A nanobody against a short-chain dehydrogenase/reductase

A tyrosine on a helix, close to the edge of a β-strand, is the landmark of this site on the short-chain dehydrogenase/reductase SDR from Leptotrichia wadei. All structures and binding effects here are model predictions, and experiments might disagree.

Target sequence: MYGDIKEQSLNKISDMLHLNVEALTLLSSLYVQDYHNEKDSQLINISSTGGYTIVPNVIIYCATKFYVNAFTEGLALELKQNNAQLKAKVLAPAATKTDFGNVATDKTDFDYDKSYSNYHTSEEMADFLIQLYESDKTVGYINRETFEFDLSDGFFQNAFSSKNNMKF

Starting nanobody: QVQLQESGGGLVQAGGSLRLSCAASGSDYTMDLVGWYRQAPGKQRELLASIRIEGTTKYADSVKDRFTISRDNAKNTVYLQINSLKPEDTAVYYCNSLSFLGEFFIVTYWGQGTQVTVSS

Computed backbone of the complex, before any changes:
């Protein structure tokens, strides 16, 4: 969904919310219910660095990716606190030829090379996915300053307990 | 629920070959990225080779010229051809599948493993 809000199709907005928020949440929840105790199992949600940073002209897309990042980091902490076997992780790329172009448009005529100066190939993204999968980190992301892949425990502040929030 | 089943392991003499298979069961399951791993006693599990659904492969340097990963999408099966086997190749061999559910998340499945034993 590229462009200003005043020019956006309401049907495209609705479709993106259903896909990136509702469907992702329901399918993630179903997988957790089935696999929370499965040894070596992982759920890896595909998000974006636009879910950690506000980006002009793609605000709906980025807002849905903020949801994915917060949901997944929260789920990862919940699973760890419950000593579940399942691990939850999020892969937050900047852009790829196959992922961002298909998601940002409802057609295959989007020219990824004309829209972005920096992006990763689908082969590079598969390598990043394997690195995240093999790691003990929660987030695999593209550092926006270096355009390099890196791993992190998570970016959102967490309270670990509602009791901690009540003290302030 | 999806299950992966490895087969094709066994006892083999040094210099020999085996063909390992990883078959997926479950309605409408697609193996988008498959890795073959091994784990020897007392060692960490290592990734040996991977294959994407469109056929792109990658190999660990330790096995690059001896192992070949391939897939038959019609049978929903991935293979690892392991040649010129050495006693240090003795391990349990696992397949792992990373699969998209919908367009935006990946779930993982492991097989139970198949034993490969290489005698000197």
């Amino acid at each position: 969904m590229y462009g200003d809000i005043k020019e956006q199709s309401l049907n495209k907005i609705s479709d993106m919310l259903h896909l990136n928020v509702e469907a992702l949440t329901l399918l993630s929840s179903l997988y957790v219910q089935d696999y929370h105790n499965e040894k070596d199992s992982q759920l890896i949600n595909i998000s974006s660095t636009g879910g950690y940073t506000i980006v002009p002209n793609v605000i709906i897309y980025c807002a849905t990716k903020f949801y994915v990042n917060a949901f997944t980091e929260g789920l990862a902490l919940e699973l760890k606190q419950n000593n579940a076997q399942l691990k939850a992780k999020v892969l937050a790329p900047a852009a790829t030829k196959t992922d961002f172009g298909n998601v940002a448009t409802d057609k295959t005529d989007f020219d990824y090379d004309k829209s972005y100066s920096n992006y990763h190939t689908s082969e590079e993204m598969a390598d990043f996915l394997i690195q995240l999968y093999e790691s003990d980190k929660t987030v695999g992301y593209i550092n926006r300053e270096t355009f390099e892949f890196d791993l992190s425990d998570g970016f959102f502040q967490n309270a670990f307990s509602s009791k901690n929030n009540m003290k302030f | 629920q999806v299950q992966l089943q490895e087969s094709g392991g066994g006892l083999v003499q040094a210099g020999g070959s085996l063909r390992l298979s990883c078959a997926a069961s479950g309605s409408d399951y697609t193996m988008d990225l498959v890795g073959w791993y091994r784990q020897a006693p007392g060692k960490q599990r290592e990734l040996l080779a991977s294959i994407r659904i469109e056929g792109t492969t990658k190999y660990a340097d330790s096995v690059k010229d001896r192992f070949t990963i391939s897939r038959d999408n019609a049978k929903n099966t991935v293979y690892l051809q392991i040649n010129s086997l050495k006693p240090e190749d003795t391990a349990v061999y696992y397949c792992n599948s990373l699969s998209f559910l919908g367009e935006f998340f990946i779930v993982t499945y492991w097989g139970q493993g198949t034993q490969v034993t290489v005698s000197s």

Numbering is sequential along each chain, not by an antibody scheme. The landmark, target Tyr133, hydrogen-bonds to binder Asn96 and Trp110, while the binder's CDR3 loop pairs backbone to backbone with target Gln42, Ile44 and Ile46. Substitutions are always in the binder. Each variant is compared with the parent sequence, the best design so far, which changes only where stated.

1. Making N96D, E103R and T108Y in CDR3 is expected to lower affinity for the target. No reliable complex emerges. In the parent, binder Asn96 and Thr108 both meet target Tyr133, and the threonine also hydrogen-bonds to the backbone of target Gln42. Tyrosine may be too bulky there. Binder Glu103 has no stable contact to lose.

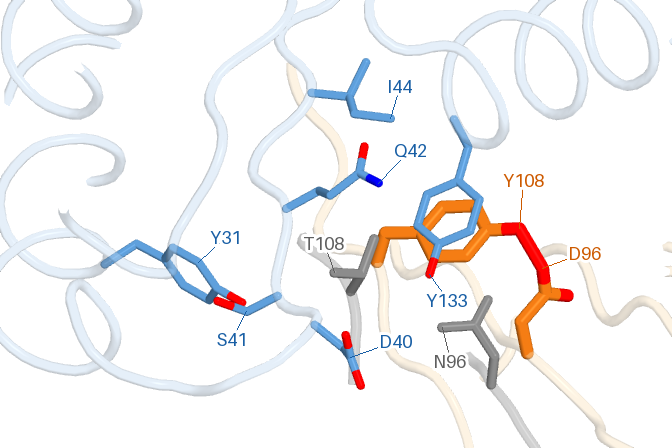
T108Y and N96D near target Gln42 and Tyr133, with old side chains gray, new ones orange and target residues blue. These views use one predicted model apiece and draw its polar contacts as dashes; the text follows the consensus of the predictions, so the two can differ.

2. With R52H and K58N in CDR2, the nanobody is predicted to bind about as well as the parent. Binder Arg52 gives up its hydrogen bond to target Ser122, and histidine only grazes target Ala126. Replacing Lys58 removes salt bridges to target Glu123 and Asp127. These polar contacts appear dispensable, perhaps because water competes for them.

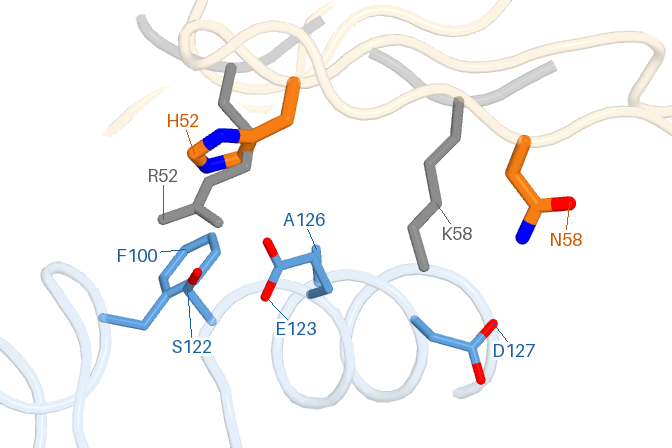
R52H and K58N beside target Ser122, Glu123, Ala126 and Asp127.

3. Combining K58Y and T108Q seems to diminish predicted affinity. The model cannot place this binder with confidence. Since losing the lysine was tolerated in variant 2, suspicion falls on the longer glutamine, which may not reproduce the threonine's hydrogen bond to target Gln42. The new tyrosine could also contribute.

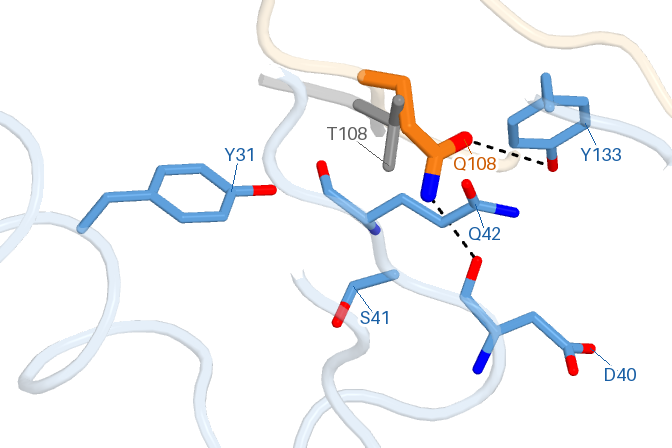
T108Q near target Tyr31, Gln42 and Tyr133.

4. Our model estimates that N96R with V107L weakens binding. It finds no dependable arrangement for the complex. Arginine replaces a compact hydrogen-bonding partner of target Tyr133, and leucine enlarges the valine resting on target Tyr31. Either could crowd the interface.

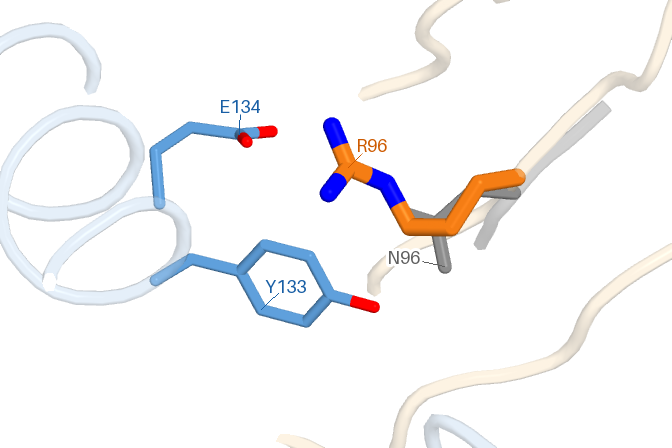
N96R beside target Tyr133 and Glu134.

5. The L33F and F105Y variant shows essentially unchanged predicted binding. In CDR1, phenylalanine covers target Ile130 as leucine does. Binder Tyr105 keeps target Leu27 but trades Leu43 and Asn45 for Leu24, hydrogen-bonding to its backbone. Binder Arg52 loses target Ser122, so gains and losses may cancel.

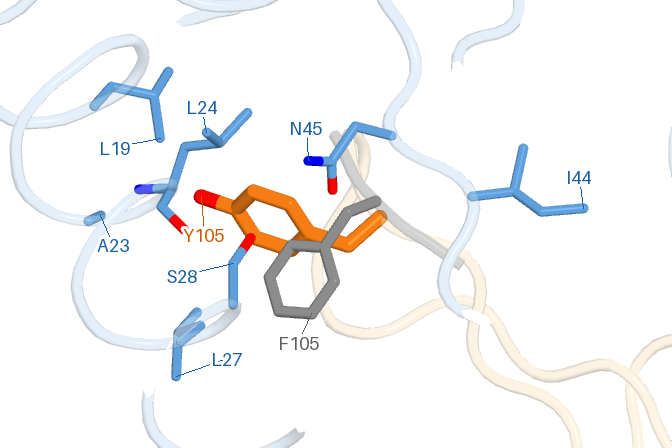
F105Y among target Leu24, Leu27 and Asn45.

6. Making F104I and I106V is expected to raise affinity. Both positions keep their backbone hydrogen bonds to the target strand. Binder Ile104 adds target Leu24 to its contact with Leu19, while Val106 retains target Ile44, Ile46 and Leu129. Binder Phe100 also gains target Leu129. A β-branched side chain favors strand geometry, which may help at 104. This becomes the parent sequence.

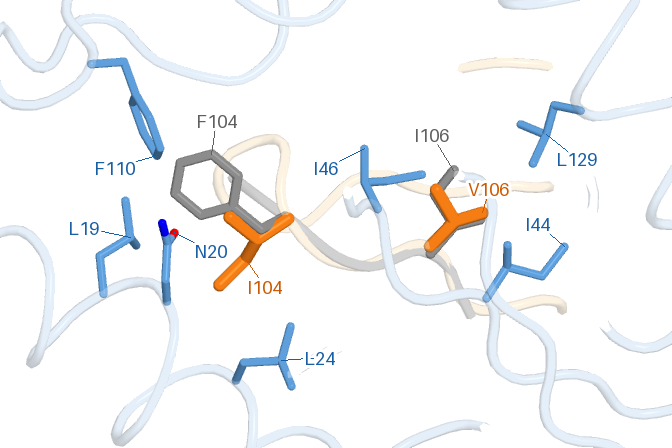
F104I and I106V among target Leu19, Leu24, Ile44, Ile46 and Leu129.

7. With D32N and L98E, the nanobody is predicted to bind far more loosely. No trustworthy complex forms in the model. Binder Asp32 has no stable target contact, whereas Leu98 lies at the edge of target Leu129. Placing a charge beside that nonpolar surface is the likelier problem.

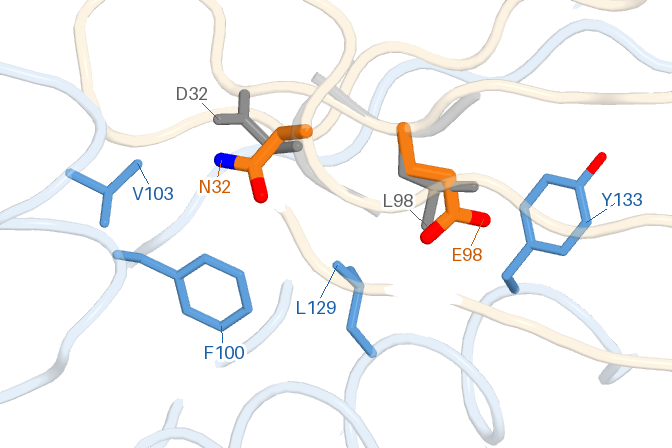
L98E and D32N overlaid on the parent's pose, near target Leu129 and Tyr133.

8. Combining F105Y and T108I seems to diminish predicted affinity sharply. The binder's placement becomes uncertain. In this parent, binder Phe105 sits against target Leu27, Ser28, Tyr31 and Leu43. Tyrosine was tolerated there in an earlier parent, which points toward Ile108: it lacks the hydroxyl that bonds to the backbone of target Gln42.

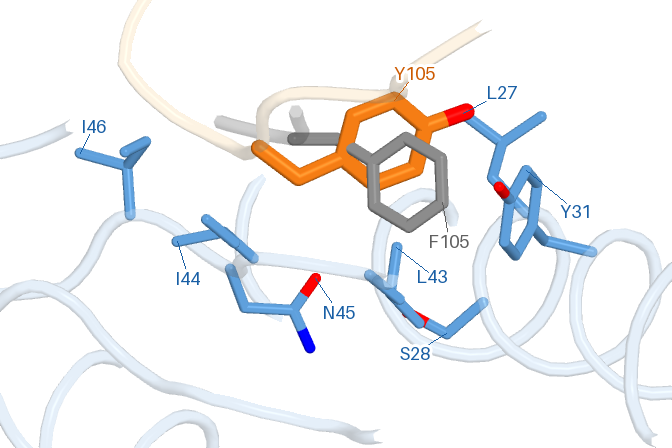
F105Y among target Leu27, Ser28, Tyr31 and Leu43.

9. Our model estimates that E103S with Y109L weakens binding. Binder position 103 exchanges a glancing contact with target Ile46 for packing on target Tyr116, and binder Ile104 gains target Ala23. However, Leu109 only brushes target Tyr35, where the parent's tyrosine packs against it. Losing that aromatic pairing may outweigh the gains.

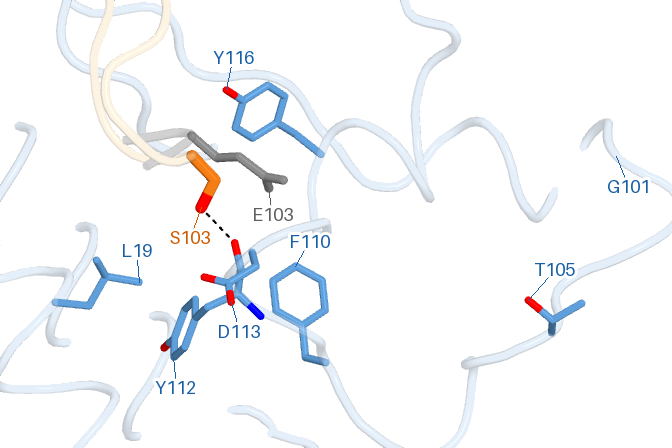
E103S near target Phe110 and Tyr116.

10. The F105Y and T108Y variant shows greatly reduced predicted binding. The model settles on no convincing complex. As in variants 1, 3 and 8, a larger residue replaces binder Thr108, suggesting limited room between target Gln42 and Tyr133. A contribution from Tyr105 cannot be excluded.

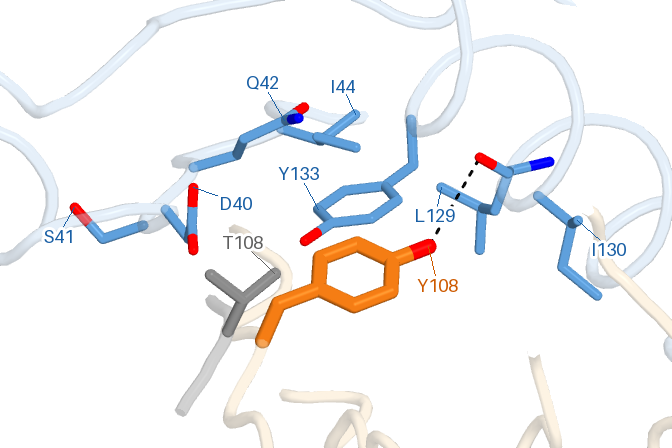
T108Y near target Gln42, Ile44 and Tyr133.

11. Making T56S, E103G and F105T is expected to raise affinity. Neither Ser56, in CDR2, nor Gly103 contacts the target steadily. Binder Thr105 keeps target Leu43 and hydrogen-bonds to Asn45. Removing the ring may let neighbors settle: binder Ile104 gains target Ala23 and Leu27, and binder Leu98 gains target Tyr133, although binder Phe100 leaves target Leu129. All three substitutions carry forward.

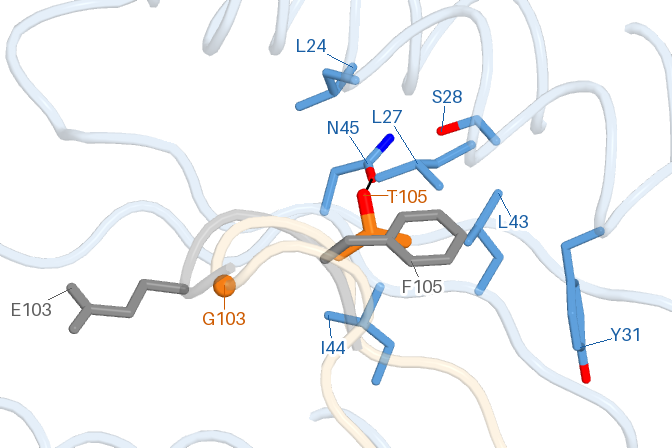
F105T and E103G, with target Leu27, Leu43 and Asn45.

12. With S50Y and L98I, the nanobody is predicted to bind more loosely. In CDR2, Tyr50 improves on serine's faint contact with target Ile130 and hydrogen-bonds to target Asp127. Yet binder Ile98 keeps only target Leu129, losing Tyr133, and the binder's first two residues release target Tyr35. The new contacts apparently do not compensate.

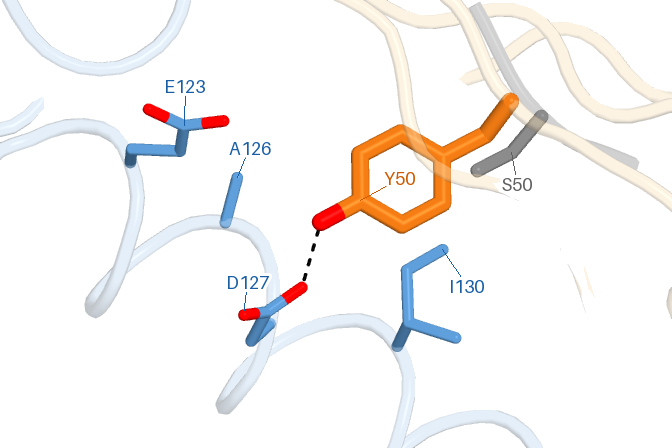
S50Y beside target Asp127 and Ile130.

13. Combining G102L and T108S seems to enhance predicted affinity. Binder Leu102 packs against target Leu19 and Leu27, which glycine scarcely reaches, plausibly burying more nonpolar surface. Ser108 loses packing on target Gln42 but preserves the threonine's hydrogen bonds. Binder Phe100 returns to target Leu129. This is the new parent sequence.

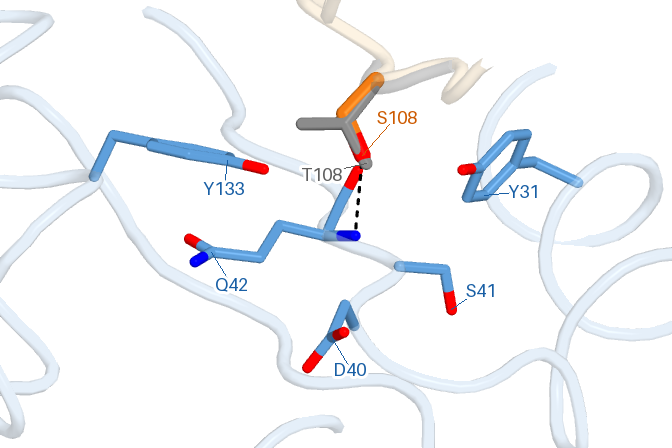
T108S near target Tyr31, Gln42 and Tyr133.

14. Our model estimates that Y29I with L33I, both in CDR1, strengthens binding. Binder position 29 has no stable target contact before or after. Ile33 keeps target Ile130 and adds Ala126, suggesting a closer fit to that helix, and the backbone of binder Val2 hydrogen-bonds to target Tyr35. Both substitutions are kept.

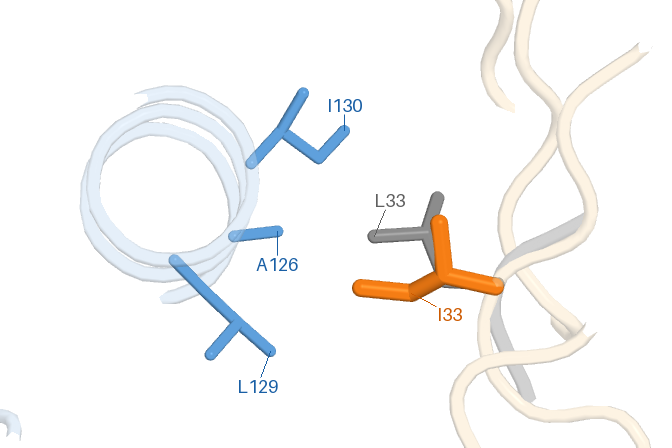
L33I against target Ala126 and Ile130.

15. The L98V and L102E variant shows greatly reduced predicted binding. The shorter binder Val98 keeps target Tyr133 but loses Leu129. Binder Glu102 still touches target Leu27, but brings a charge to a hydrophobic patch, which is probably costly. Binder Leu101 also loses target Leu27, and binder Ile33 loses target Ile130.

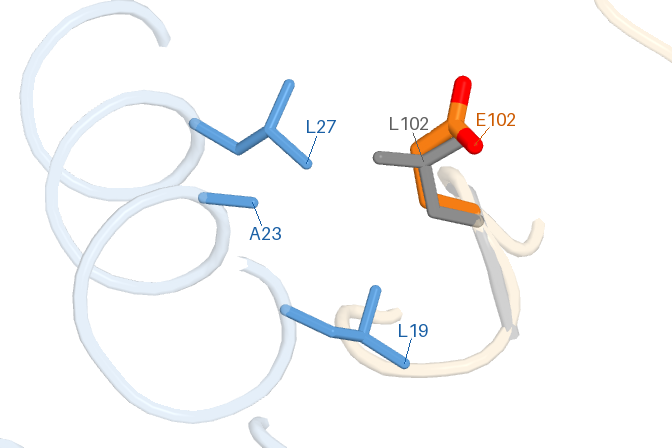
L102E near target Leu19, Ala23 and Leu27.

16. Making L102V and V107I is expected to lower affinity. Binder Ile107 rests on target Tyr31 as valine does. Binder Val102, however, only skims target Leu27 and Phe110, and binder Ile104 loses target Leu27 too. Position 102 appears to need leucine's reach as well as its hydrophobicity.

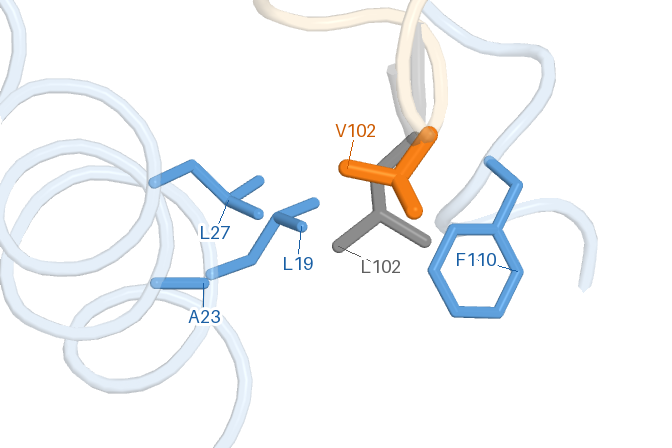
L102V near target Leu27 and Phe110.

17. With I33F, N96W and S108M, the nanobody is predicted to bind far more loosely. Binder Phe33 keeps target Ala126 and Ile130. Binder Trp96 trades the hydrogen bond to target Tyr133 for packing on Ile130. Binder Met108 still touches target Tyr133 but loses the hydrogen bonds to target Tyr31 and Gln42, including the backbone pairing. Bulk probably pries this region apart.

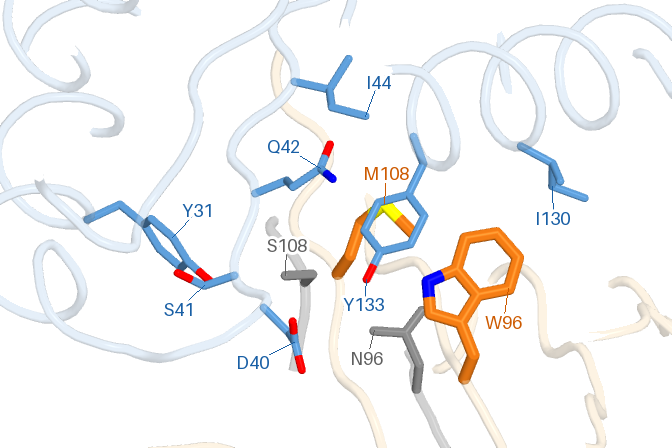
S108M and N96W near target Tyr31, Gln42, Ile130 and Tyr133.

18. Combining V106I and S108T seems to leave predicted affinity intact. Binder Ile106 makes the same contacts as valine. Thr108 adds packing on target Gln42 and another hydrogen bond to target Tyr31, while binder Tyr37 loses its bond to target Glu134. Both starting residues are restored here, hinting that variants 6 and 13 gained mainly through F104I and G102L.

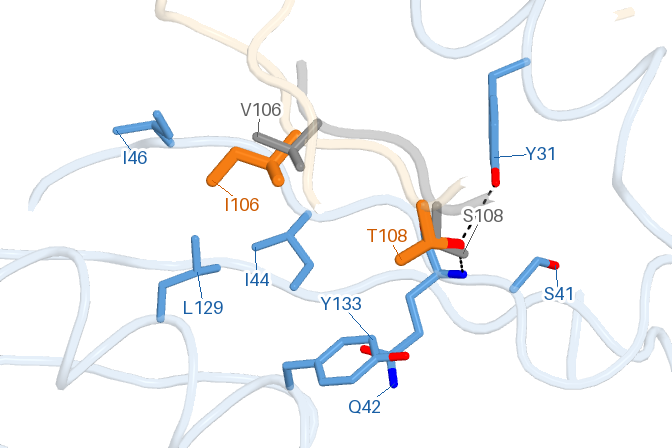
S108T and V106I near target Tyr31, Gln42, Ile44 and Leu129.

The best design overall is variant 14. It carries Y29I, L33I, T56S, G102L, E103G, F104I, F105T, I106V and T108S, and is predicted to bind far better than the starting nanobody, with a confidently modelled interface.

Final sequence: QVQLQESGGGLVQAGGSLRLSCAASGSDITMDIVGWYRQAPGKQRELLASIRIEGSTKYADSVKDRFTISRDNAKNTVYLQINSLKPEDTAVYYCNSLSFLLGITVVSYWGQGTQVTVSS

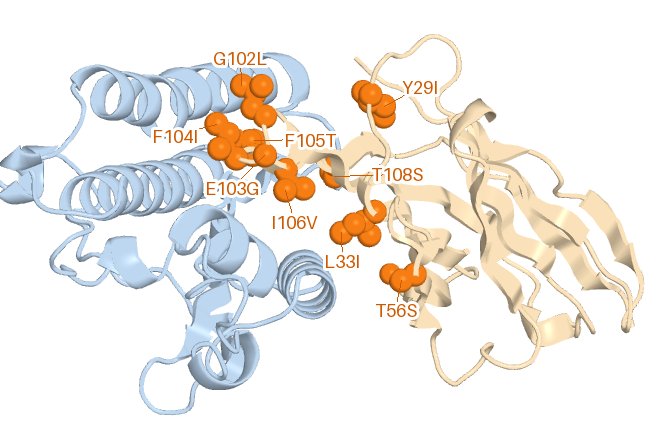
The final complex, with the target pale blue, the binder pale orange and side chains that differ from the start as orange spheres.

The predictions favor a CDR3 that pairs with the target strand through binder positions 104, 106 and 108, flanked by hydrophobic packing. Because substitutions came in groups, individual preferences remain inferences. On one flank, binder Leu102 and Ile104 cover the target helix bearing Leu19 and Leu27. On the other, binder Leu98, valine or isoleucine at 106, and Ile33 cover the helix bearing Leu129 and Ile130. Threonine suits binder position 105, and tyrosine at 109 suits target Tyr35.

Around target Tyr133, the predictions favor compact hydrogen-bonding side chains: asparagine at binder position 96 and serine or threonine at 108. The CDR2 salt bridges appear to matter less. The changes to avoid are larger residues at 96 or 108, and acidic or shorter ones at 98 or 102.